The starting design is a 124-residue nanobody that rests all three CDR loops against a largely helical face of its target, a Sel1 repeat from Snodgrassella. All structures and binding effects here are model predictions, and none is an experimental finding.

Target sequence: MSNEKMDTKKSDKFLSTLEAAQKGDADAQFNLGVMYENGEETEQNYAEAYKYYRLAAEQGNIGAQVNLGLFYSEGYEVEQNYEKAAEYYAAAAAQGDAIAQYNLGLLYENGDGVE

Starting nanobody: DVQLVESGGGLVQPGGSLRLSCAYSGSLFIIYGIDWYRQAPGKERELVAGIAIPRKKSADSTNYADSVKGRFTISRDSAKNTVYLQMNSLKPEDTAVYYCNAGAYGASGYYEYWGQGTQVTVSS

The two are predicted to dock like this:
């Protein structure tokens, strides 16, 4: 192998996950987001993590919805926005996720971004 | 999968101290917090202390069972992927197997993971 530049940071696991994510697999999109967030199988990149979590969340992936709720509630990678956090938590909560139900309840209790 | 490995247990006299460690590892998971539980012989497993990994740019959020407040301190070292339980002023009632527990999201949902436990014995 003569080319060692950027490709030495990416594994076959990363590349196969990327291929599945680009074909629209929501679980692969979530996994790619985790890889970018942790710097697992690729260099850490929070902006790419956010992008792929957005794609997975739009397809109903619960973990991605909870992660985006936390990103907006904490202002992590995005400007803090409790209203958007509540929307993502509500989507996950509607699917029965207990973590999302708890966090949504905290927003209601404090009056942050909700009625 | 997530793996949790506890260490630091042992035999200690009343009034003594121990520091437990919970090293966590795994692939494709996001951990939102680590809890310590304990189980004495013939008793139900009970929460001892928990630490939430912050989603804000603030300090870690911690909580404690009333029976250990002021004596136990939970902390983490994110560089080592390890959570610690500093146990001071130990009492015979603290004798138990101590377990760390993590909840994590994988692609298919939320899962709880448990370590194998480490024995703490407080006896003279």
């Amino acid at each position: 192998m003569s080319n060692e530049k950027m490709d030495t940071k990416k594994s076959d696991k990363f590349l196969s996950t990327l291929e599945a994510a680009q074909k629209g697999d929501a679980d692969a999109q979530f996994n790619l987001g985790v890889m970018y967030e942790n710097g697992e199988e690729t260099e850490q990149n929070y902006a790419e993590a956010y992008k792929y979590y957005r794609l997975a969340a739009e397809q109903g992936n619960i973990g991605a919805q909870v992660n985006l709720g936390l990103f907006y509630s904490e202002g992590y990678e995005v400007e803090q926005n409790y209203e958007k956090a509540a929307e993502y938590y509500a989507a996950a909560a509607a699917q029965g996720d207990a973590i999302a139900q708890y966090n949504l309840g905290l927003l209601y209790e404090n009056g942050d971004g909700v009625e | 999968d997530v793996q949790l490995v506890e260490s630091g247990g042992g035999l200690v006299q009343p009034g003594g101290s121990l520091r437990l460690s919970c090293a966590y590892s795994g692939s494709l998971f996001i951990i939102y917090g680590i809890d310590w539980y304990r189980q004495a012989p013939g008793k139900e497993r009970e929460l001892v202390a928990g630490i939430a990994i912050p989603r804000k740019k603030s300090a870690d959020s911690t909580n404690y069972a009333d029976s250990v407040k002021g004596r136990f301190t939970i902390s983490r070292d994110s560089a080592k992927n390890t959570v610690y339980l500093q146990m001071n002023s130990l009492k015979p009632e603290d004798t138990a197997v101590y377990y760390c527990n993590a909840g994590a999201y994988g692609a298919s949902g939320y899962y709880e993971y448990w370590g194998q436990g480490t024995q703490v014995t407080v006896s003279s």

Residues are numbered sequentially along each chain, without an antibody numbering scheme. In CDR1, Ser27 hydrogen-bonds to target Lys13 and Glu40, Leu28 and Ile30 lie against the target's Asn31 to Met35 stretch, and Tyr32 meets target Asn67 and Leu70. CDR2 reaches target Leu70 and Glu74, while CDR3 spans target Asp27 to Ile99. Each mutant is built from the best design so far, the parent sequence, and compared with it.

Problem: What does I30G+Y32T do in CDR1?

Solution: It is predicted to be strongly deleterious, and the model cannot place the mutant reliably. In the parent, Ile30 covers target Val34, while Tyr32 hydrogen-bonds to target Asn67 and leans on Leu70. Shrinking both probably removes too much contact surface.

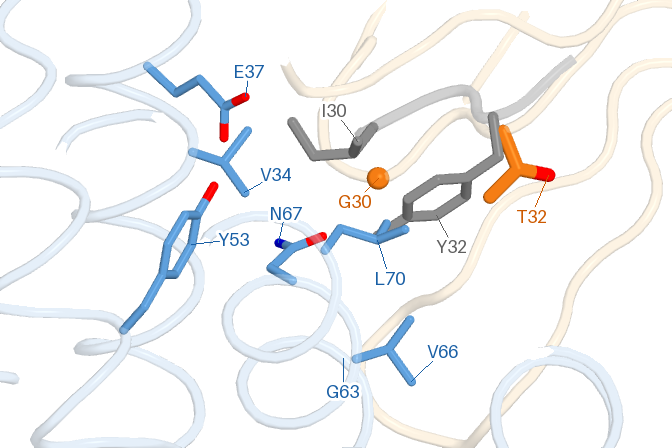
I30G+Y32T overlaid on the parent pose near target Val34, Asn67 and Leu70, with old side chains gray, new ones orange and target residues blue. Here and below, any dashes link polar atoms that lie close in one sampled model; the text counts only contacts that most of the models share.

Problem: How does Y32E+G106L fare?

Solution: It is expected to reduce affinity sharply, leaving no dependable binding geometry. Glutamate would bring a charge to where the Tyr32 ring meets nonpolar target Leu70. Leucine adds bulk in CDR3, where Gly106 only grazes target Phe30. Either could be responsible.

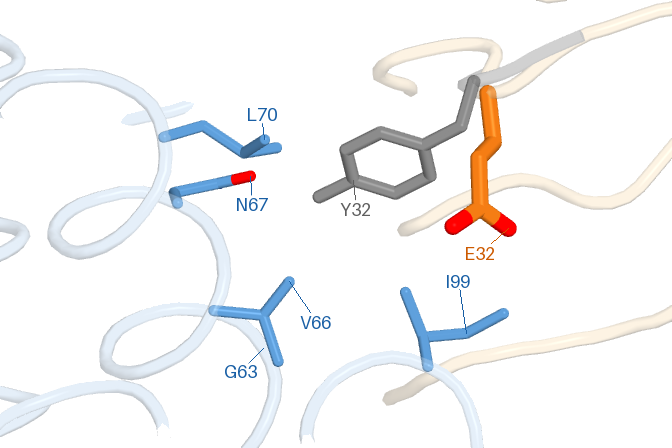
Y32E overlaid on the parent pose near target Val66, Asn67 and Leu70.

Problem: What follows from R55Y+G106M, in CDR2 and CDR3?

Solution: The pair is predicted to be beneficial and becomes the parent sequence. Arg55 lies against target Leu70 alone, whereas Tyr55 also reaches Phe71 and Tyr76, plausible partners for an aromatic ring. Met106 still just brushes target Phe30. Binder Ile30 gains target Phe30 and Asn67, while binder Phe29 loses a backbone hydrogen bond to target Asn38. The mutations' separate contributions are unknown.

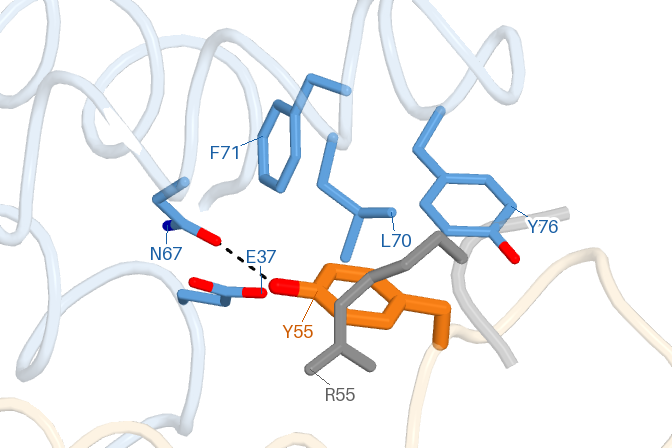
R55Y near target Leu70, Phe71 and Tyr76, with the previous binder overlaid on the new pose.

Problem: What happens when Y55V+Y105I replaces two rings with branched side chains?

Solution: The mutant is expected to reduce affinity, and its pose shifts. Val55 keeps target Phe71 and Tyr76 but trades Leu70 for Tyr46. In CDR3, Ile105 keeps target Gly63 and Val66 and adds Phe30 and Asn67, but gives up Ile99 and the hydrogen bond to Asp97. Tyrosine's reach and hydroxyl may matter here.

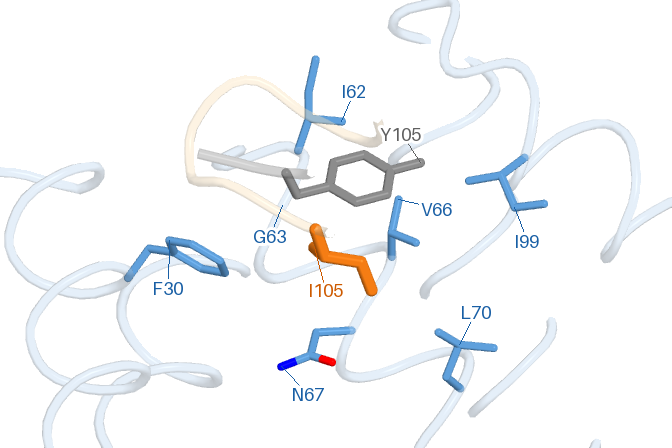
Y105I among target Phe30, Gly63, Val66, Asn67 and Ile99.

Problem: How does the design respond to K57R+M106G?

Solution: This is predicted to be highly deleterious, with no reliable placement. In this parent, CDR2's Lys57 has no lasting target contact and Met106 only skims target Phe30, so contacts do not explain the result.

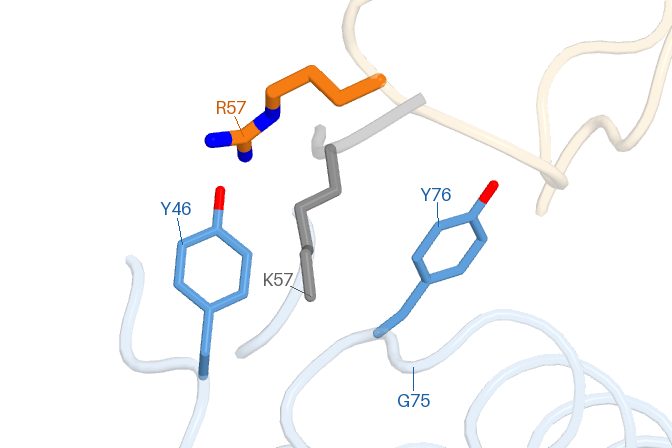
K57R overlaid on the parent pose near target Tyr46, Gly75 and Tyr76.

Problem: What is the effect of I30Y+Y110N?

Solution: A large reduction in affinity is expected, and the pose becomes uncertain. Ile30 nestles among target Phe30, Val34, Tyr53 and Asn67, where a ring may not fit. In CDR3, a small polar asparagine would probably cover target Ile99 less well than Tyr110 does.

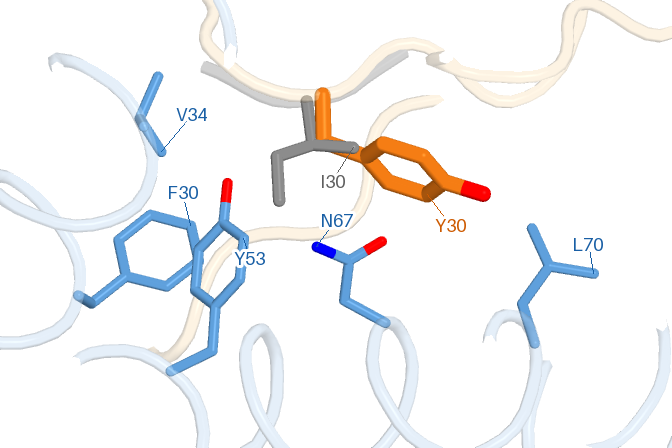
I30Y overlaid on the parent pose among target Phe30, Val34, Tyr53 and Asn67.

Problem: Where does Y32M+P54K lead?

Solution: It is expected to enhance affinity, and both mutations enter the parent sequence. Met32 gives up tyrosine's hydrogen bonds to target Asn67 and lightly touches Val66, Leu70 and Ile99. In CDR2, Pro54 has no steady partner, but Lys54 forms a salt bridge with target Glu37, hydrogen-bonds to Asn67 and lies along Leu70. Lysine appears to take over the polar role, though neither mutation is tried alone.

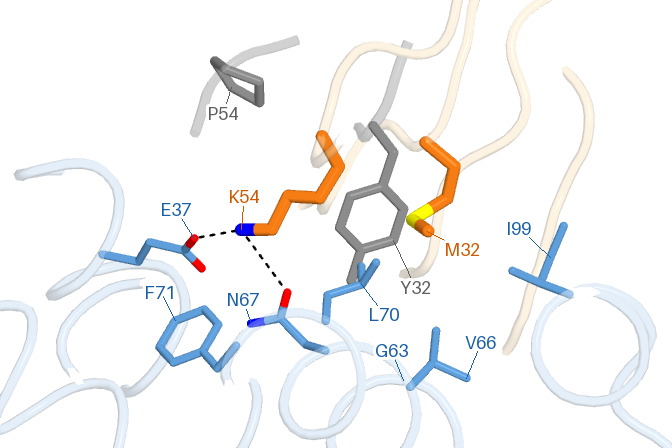
Y32M+P54K near target Glu37, Val66, Asn67, Leu70 and Ile99.

Problem: What do the methionines of I30M+Y55M bring?

Solution: They are predicted to be strongly deleterious, and no trustworthy complex emerges. Flexible methionine may fill the site beside target Phe30 and Val34 less snugly than Ile30. It also replaces Tyr55, which by now rests only on target Leu70. Hydrophobicity alone seems insufficient.

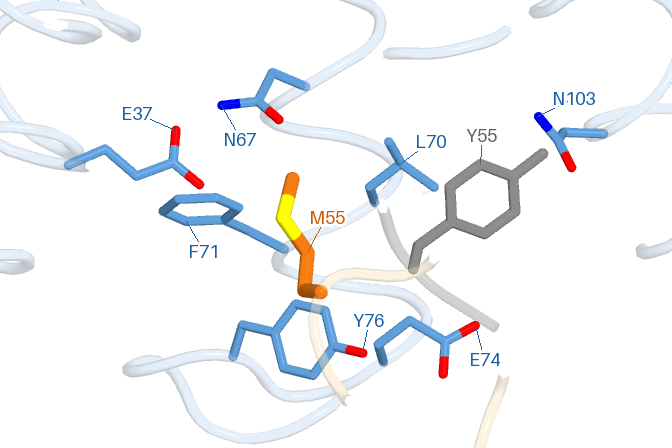
Y55M overlaid on the parent pose near target Leu70, Phe71 and Tyr76.

Problem: How does CDR3 take A107L+Y110L?

Solution: The mutant is expected to reduce affinity greatly and has no settled pose. Ala107 sits against target Asp27 and Phe30, with its backbone hydrogen-bonded to Asn61, so leucine may crowd that close approach. Leu110 might also fall short of target Ile99.

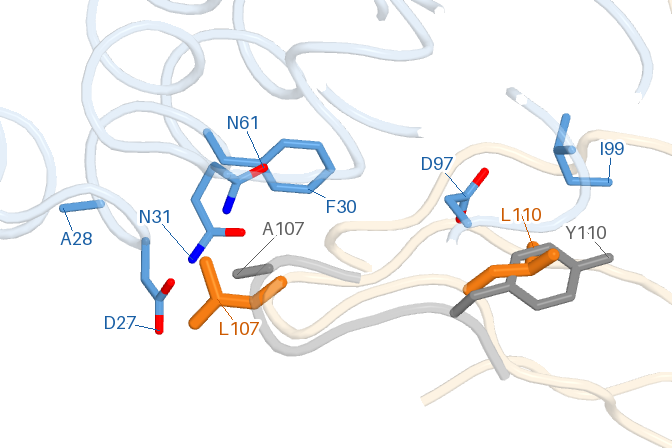
A107L+Y110L overlaid on the parent pose near target Asp27, Phe30, Asn61 and Ile99.

Problem: What comes of L28V+M106V?

Solution: It is predicted to be severely deleterious, with the binder's position left unclear. Leu28 contacts target Asn31 and Met35 and makes a backbone hydrogen bond to Glu40, while Met106 hardly meets the target. Valine's branching near the backbone could disturb either loop.

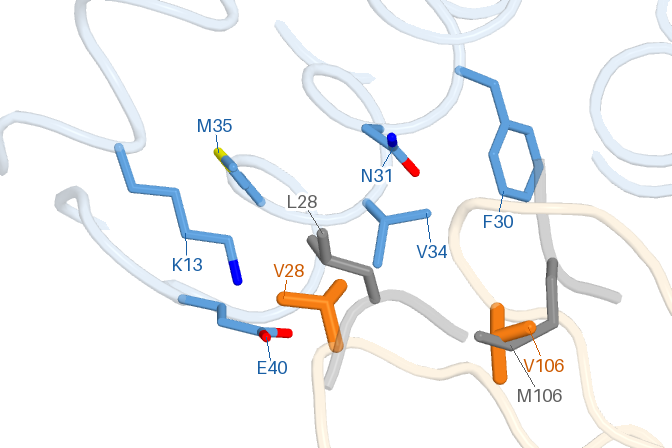
L28V+M106V overlaid on the parent pose near target Phe30, Asn31, Met35 and Glu40.

Problem: What does F29I+I30W do to CDR1?

Solution: It is expected to reduce affinity steeply, and the model finds no convincing arrangement. Phe29 merely grazes target Val34 and Asn38. The likelier cause is bulky tryptophan in Ile30's site between target Phe30, Val34 and Tyr53.

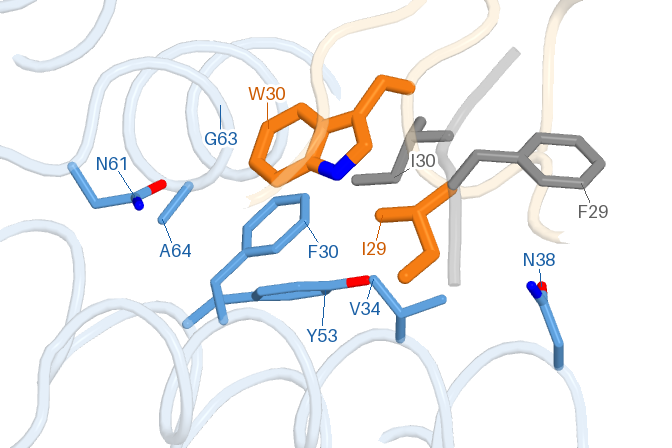
F29I+I30W overlaid on the parent pose near target Phe30, Val34, Asn38 and Tyr53.

Problem: What results from adding positive charge with L28R+Y55K?

Solution: The pair is predicted to be strongly deleterious and cannot be placed with confidence. Arginine would put a long, charged side chain where Leu28 meets target Asn31 and Met35, and lysine replaces the ring on target Leu70. This mutant alone cannot separate the two effects.

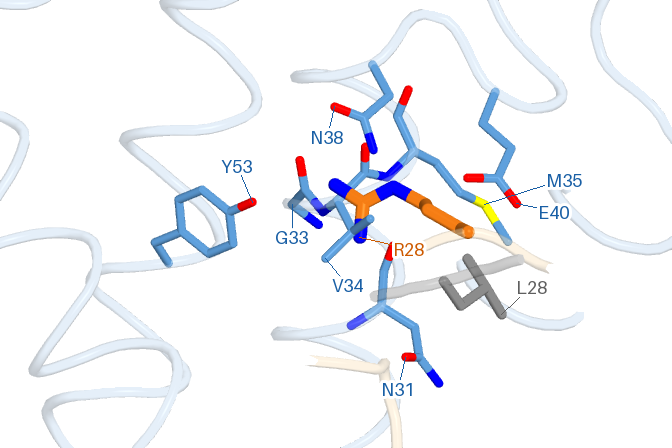
L28R overlaid on the parent pose near target Asn31, Met35 and Glu40.

Problem: How do the larger aromatics of F29Y+Y55W perform?

Solution: A large reduction in affinity is expected, again without a dependable pose. Tyr29 adds a hydroxyl to a ring that has only slight contact with target Val34 and Asn38. Trp55 may be too broad beside target Leu70, but the contacts give no clear explanation.

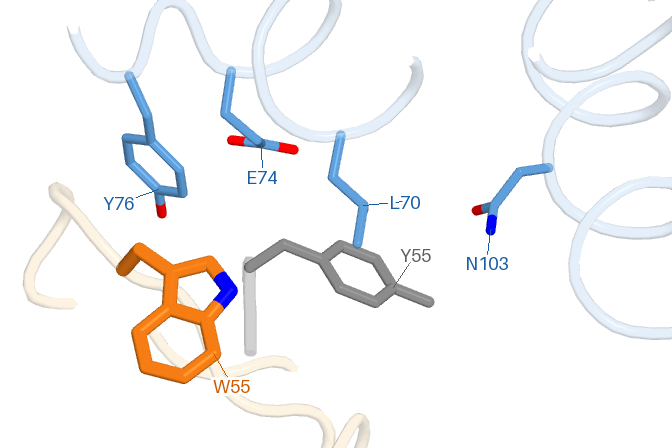
Y55W overlaid on the parent pose near target Leu70, Glu74 and Tyr76.

Problem: What is the consequence of S27R+K54Q?

Solution: It is predicted to be highly deleterious, and the binding mode is unresolved. Ser27 hydrogen-bonds to target Lys13 and Glu40, and arginine could be repelled by that lysine. Uncharged glutamine cannot keep Lys54's salt bridge to target Glu37.

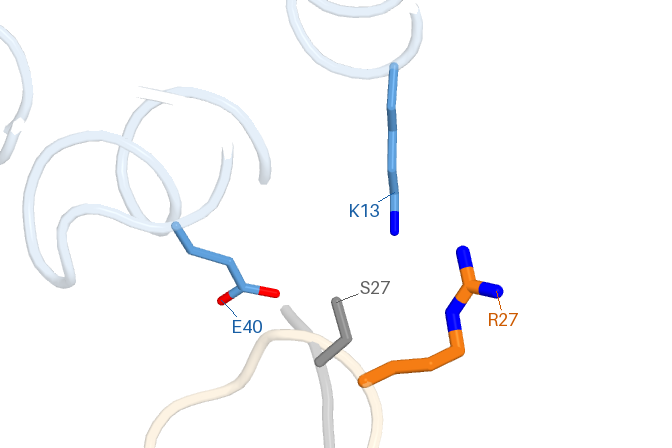
S27R overlaid on the parent pose beside target Lys13 and Glu40.

Problem: How does L28G+Y55K compare with the parent?

Solution: It is predicted to be beneficial and is carried forward. Where Tyr55 contacts only target Leu70, Lys55 stretches along Leu70, Phe71, Glu74 and Tyr76. It hydrogen-bonds to target Asn67 and, through its backbone, to Glu74, and takes over the Glu37 salt bridge from binder Lys54. Neighboring Lys56 gains target Glu74 and Tyr76.

Gly28 keeps only light contacts, and both it and Ser27 lack the parent's hydrogen bonds to target Glu40. Yet this mutant differs from L28R+Y55K only at position 28, so glycine is clearly favored over arginine there, perhaps because it lets the loops settle.

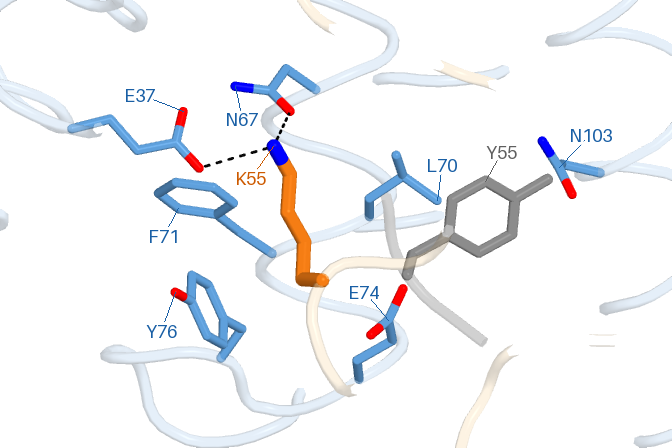
Y55K among target Glu37, Asn67, Leu70, Phe71, Glu74 and Tyr76.

Problem: What does K56Y+A59R do in CDR2?

Solution: It is expected to reduce affinity substantially. Tyr56 keeps target Tyr76 and reaches Tyr46 and Glu77, but loses Lys56's hydrogen bonds to Glu74. Ala59 rests on target Glu74, whereas Arg59 finds no steady partner. Binder Lys54 gains a salt bridge to target Glu74, but binder Ile30 loses target Phe30 and Tyr53, and Met32 loses target Ile99. The new contacts apparently do not offset this loosening.

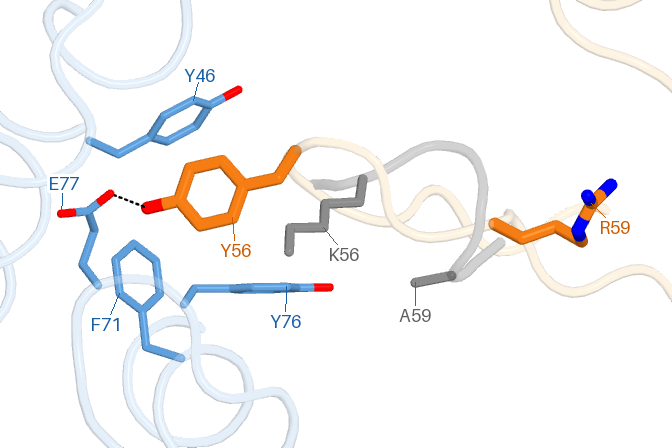
K56Y+A59R near target Tyr46, Tyr76 and Glu77, with the previous binder overlaid on the new pose.

Problem: What is the effect of S27Y+F29I?

Solution: The mutant is predicted to be strongly deleterious. Tyr27 exchanges serine's hydrogen bond to target Lys13 for contact with Met35, while Ile29, like Phe29, just brushes target Val34 and Asn38. The lost bond may contribute, but these modest changes hardly explain so large a drop.

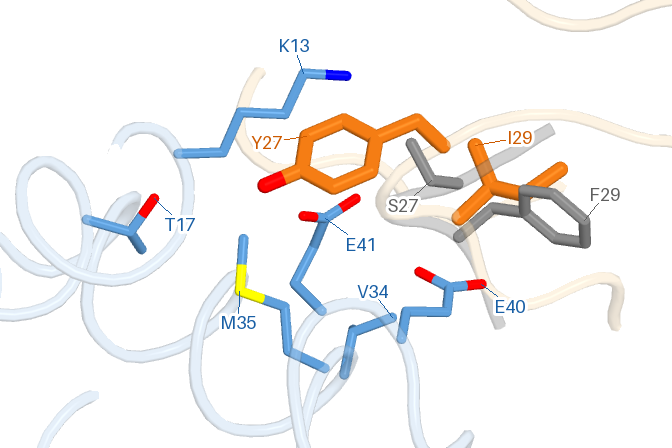
S27Y+F29I near target Lys13, Val34 and Met35.

The best design overall carries L28G+Y32M+P54K+R55K+G106M. It is expected to enhance affinity greatly over the starting nanobody, and its interface is modelled with confidence.

Final nanobody: DVQLVESGGGLVQPGGSLRLSCAYSGSGFIIMGIDWYRQAPGKERELVAGIAIKKKKSADSTNYADSVKGRFTISRDSAKNTVYLQMNSLKPEDTAVYYCNAGAYMASGYYEYWGQGTQVTVSS

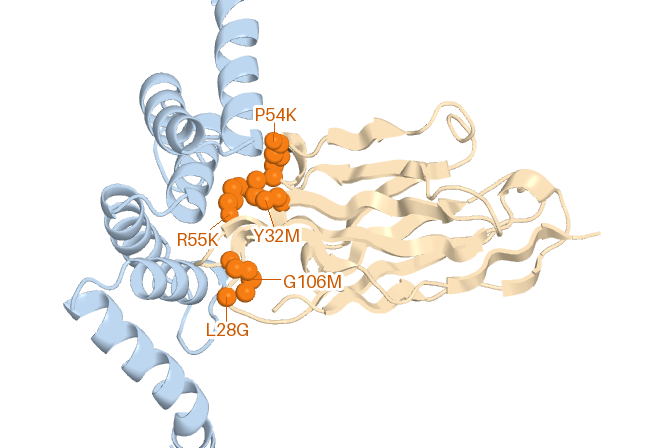
The final complex, with the target pale blue, the binder pale orange and side chains that differ from the start as orange spheres.

What does this target want from a binder? The predictions favor a lysine in CDR2, best seen at position 55, whose charge reaches target Glu37 while its chain crosses Leu70 and Phe71. Beside it, Lys56 and a small Ala59 hold target Glu74. In CDR1, they favor a small hydrogen-bonding Ser27 for target Lys13, glycine at 28 alongside Lys55, a compact Ile30 against target Phe30, Val34 and Tyr53, and a nonpolar Met32 over target Leu70 and Ile99. In CDR3, they favor Tyr105 bonded to target Asp97, a small Ala107 near target Asp27 and Phe30, and Tyr110 on target Ile99.

The predictions argue against replacing Ile30, enlarging positions 27, 59 or 107, putting arginine at 28 or a short polar side chain at 32, and removing the CDR3 tyrosines. Because every mutant pairs two mutations, these preferences for individual positions remain inferences.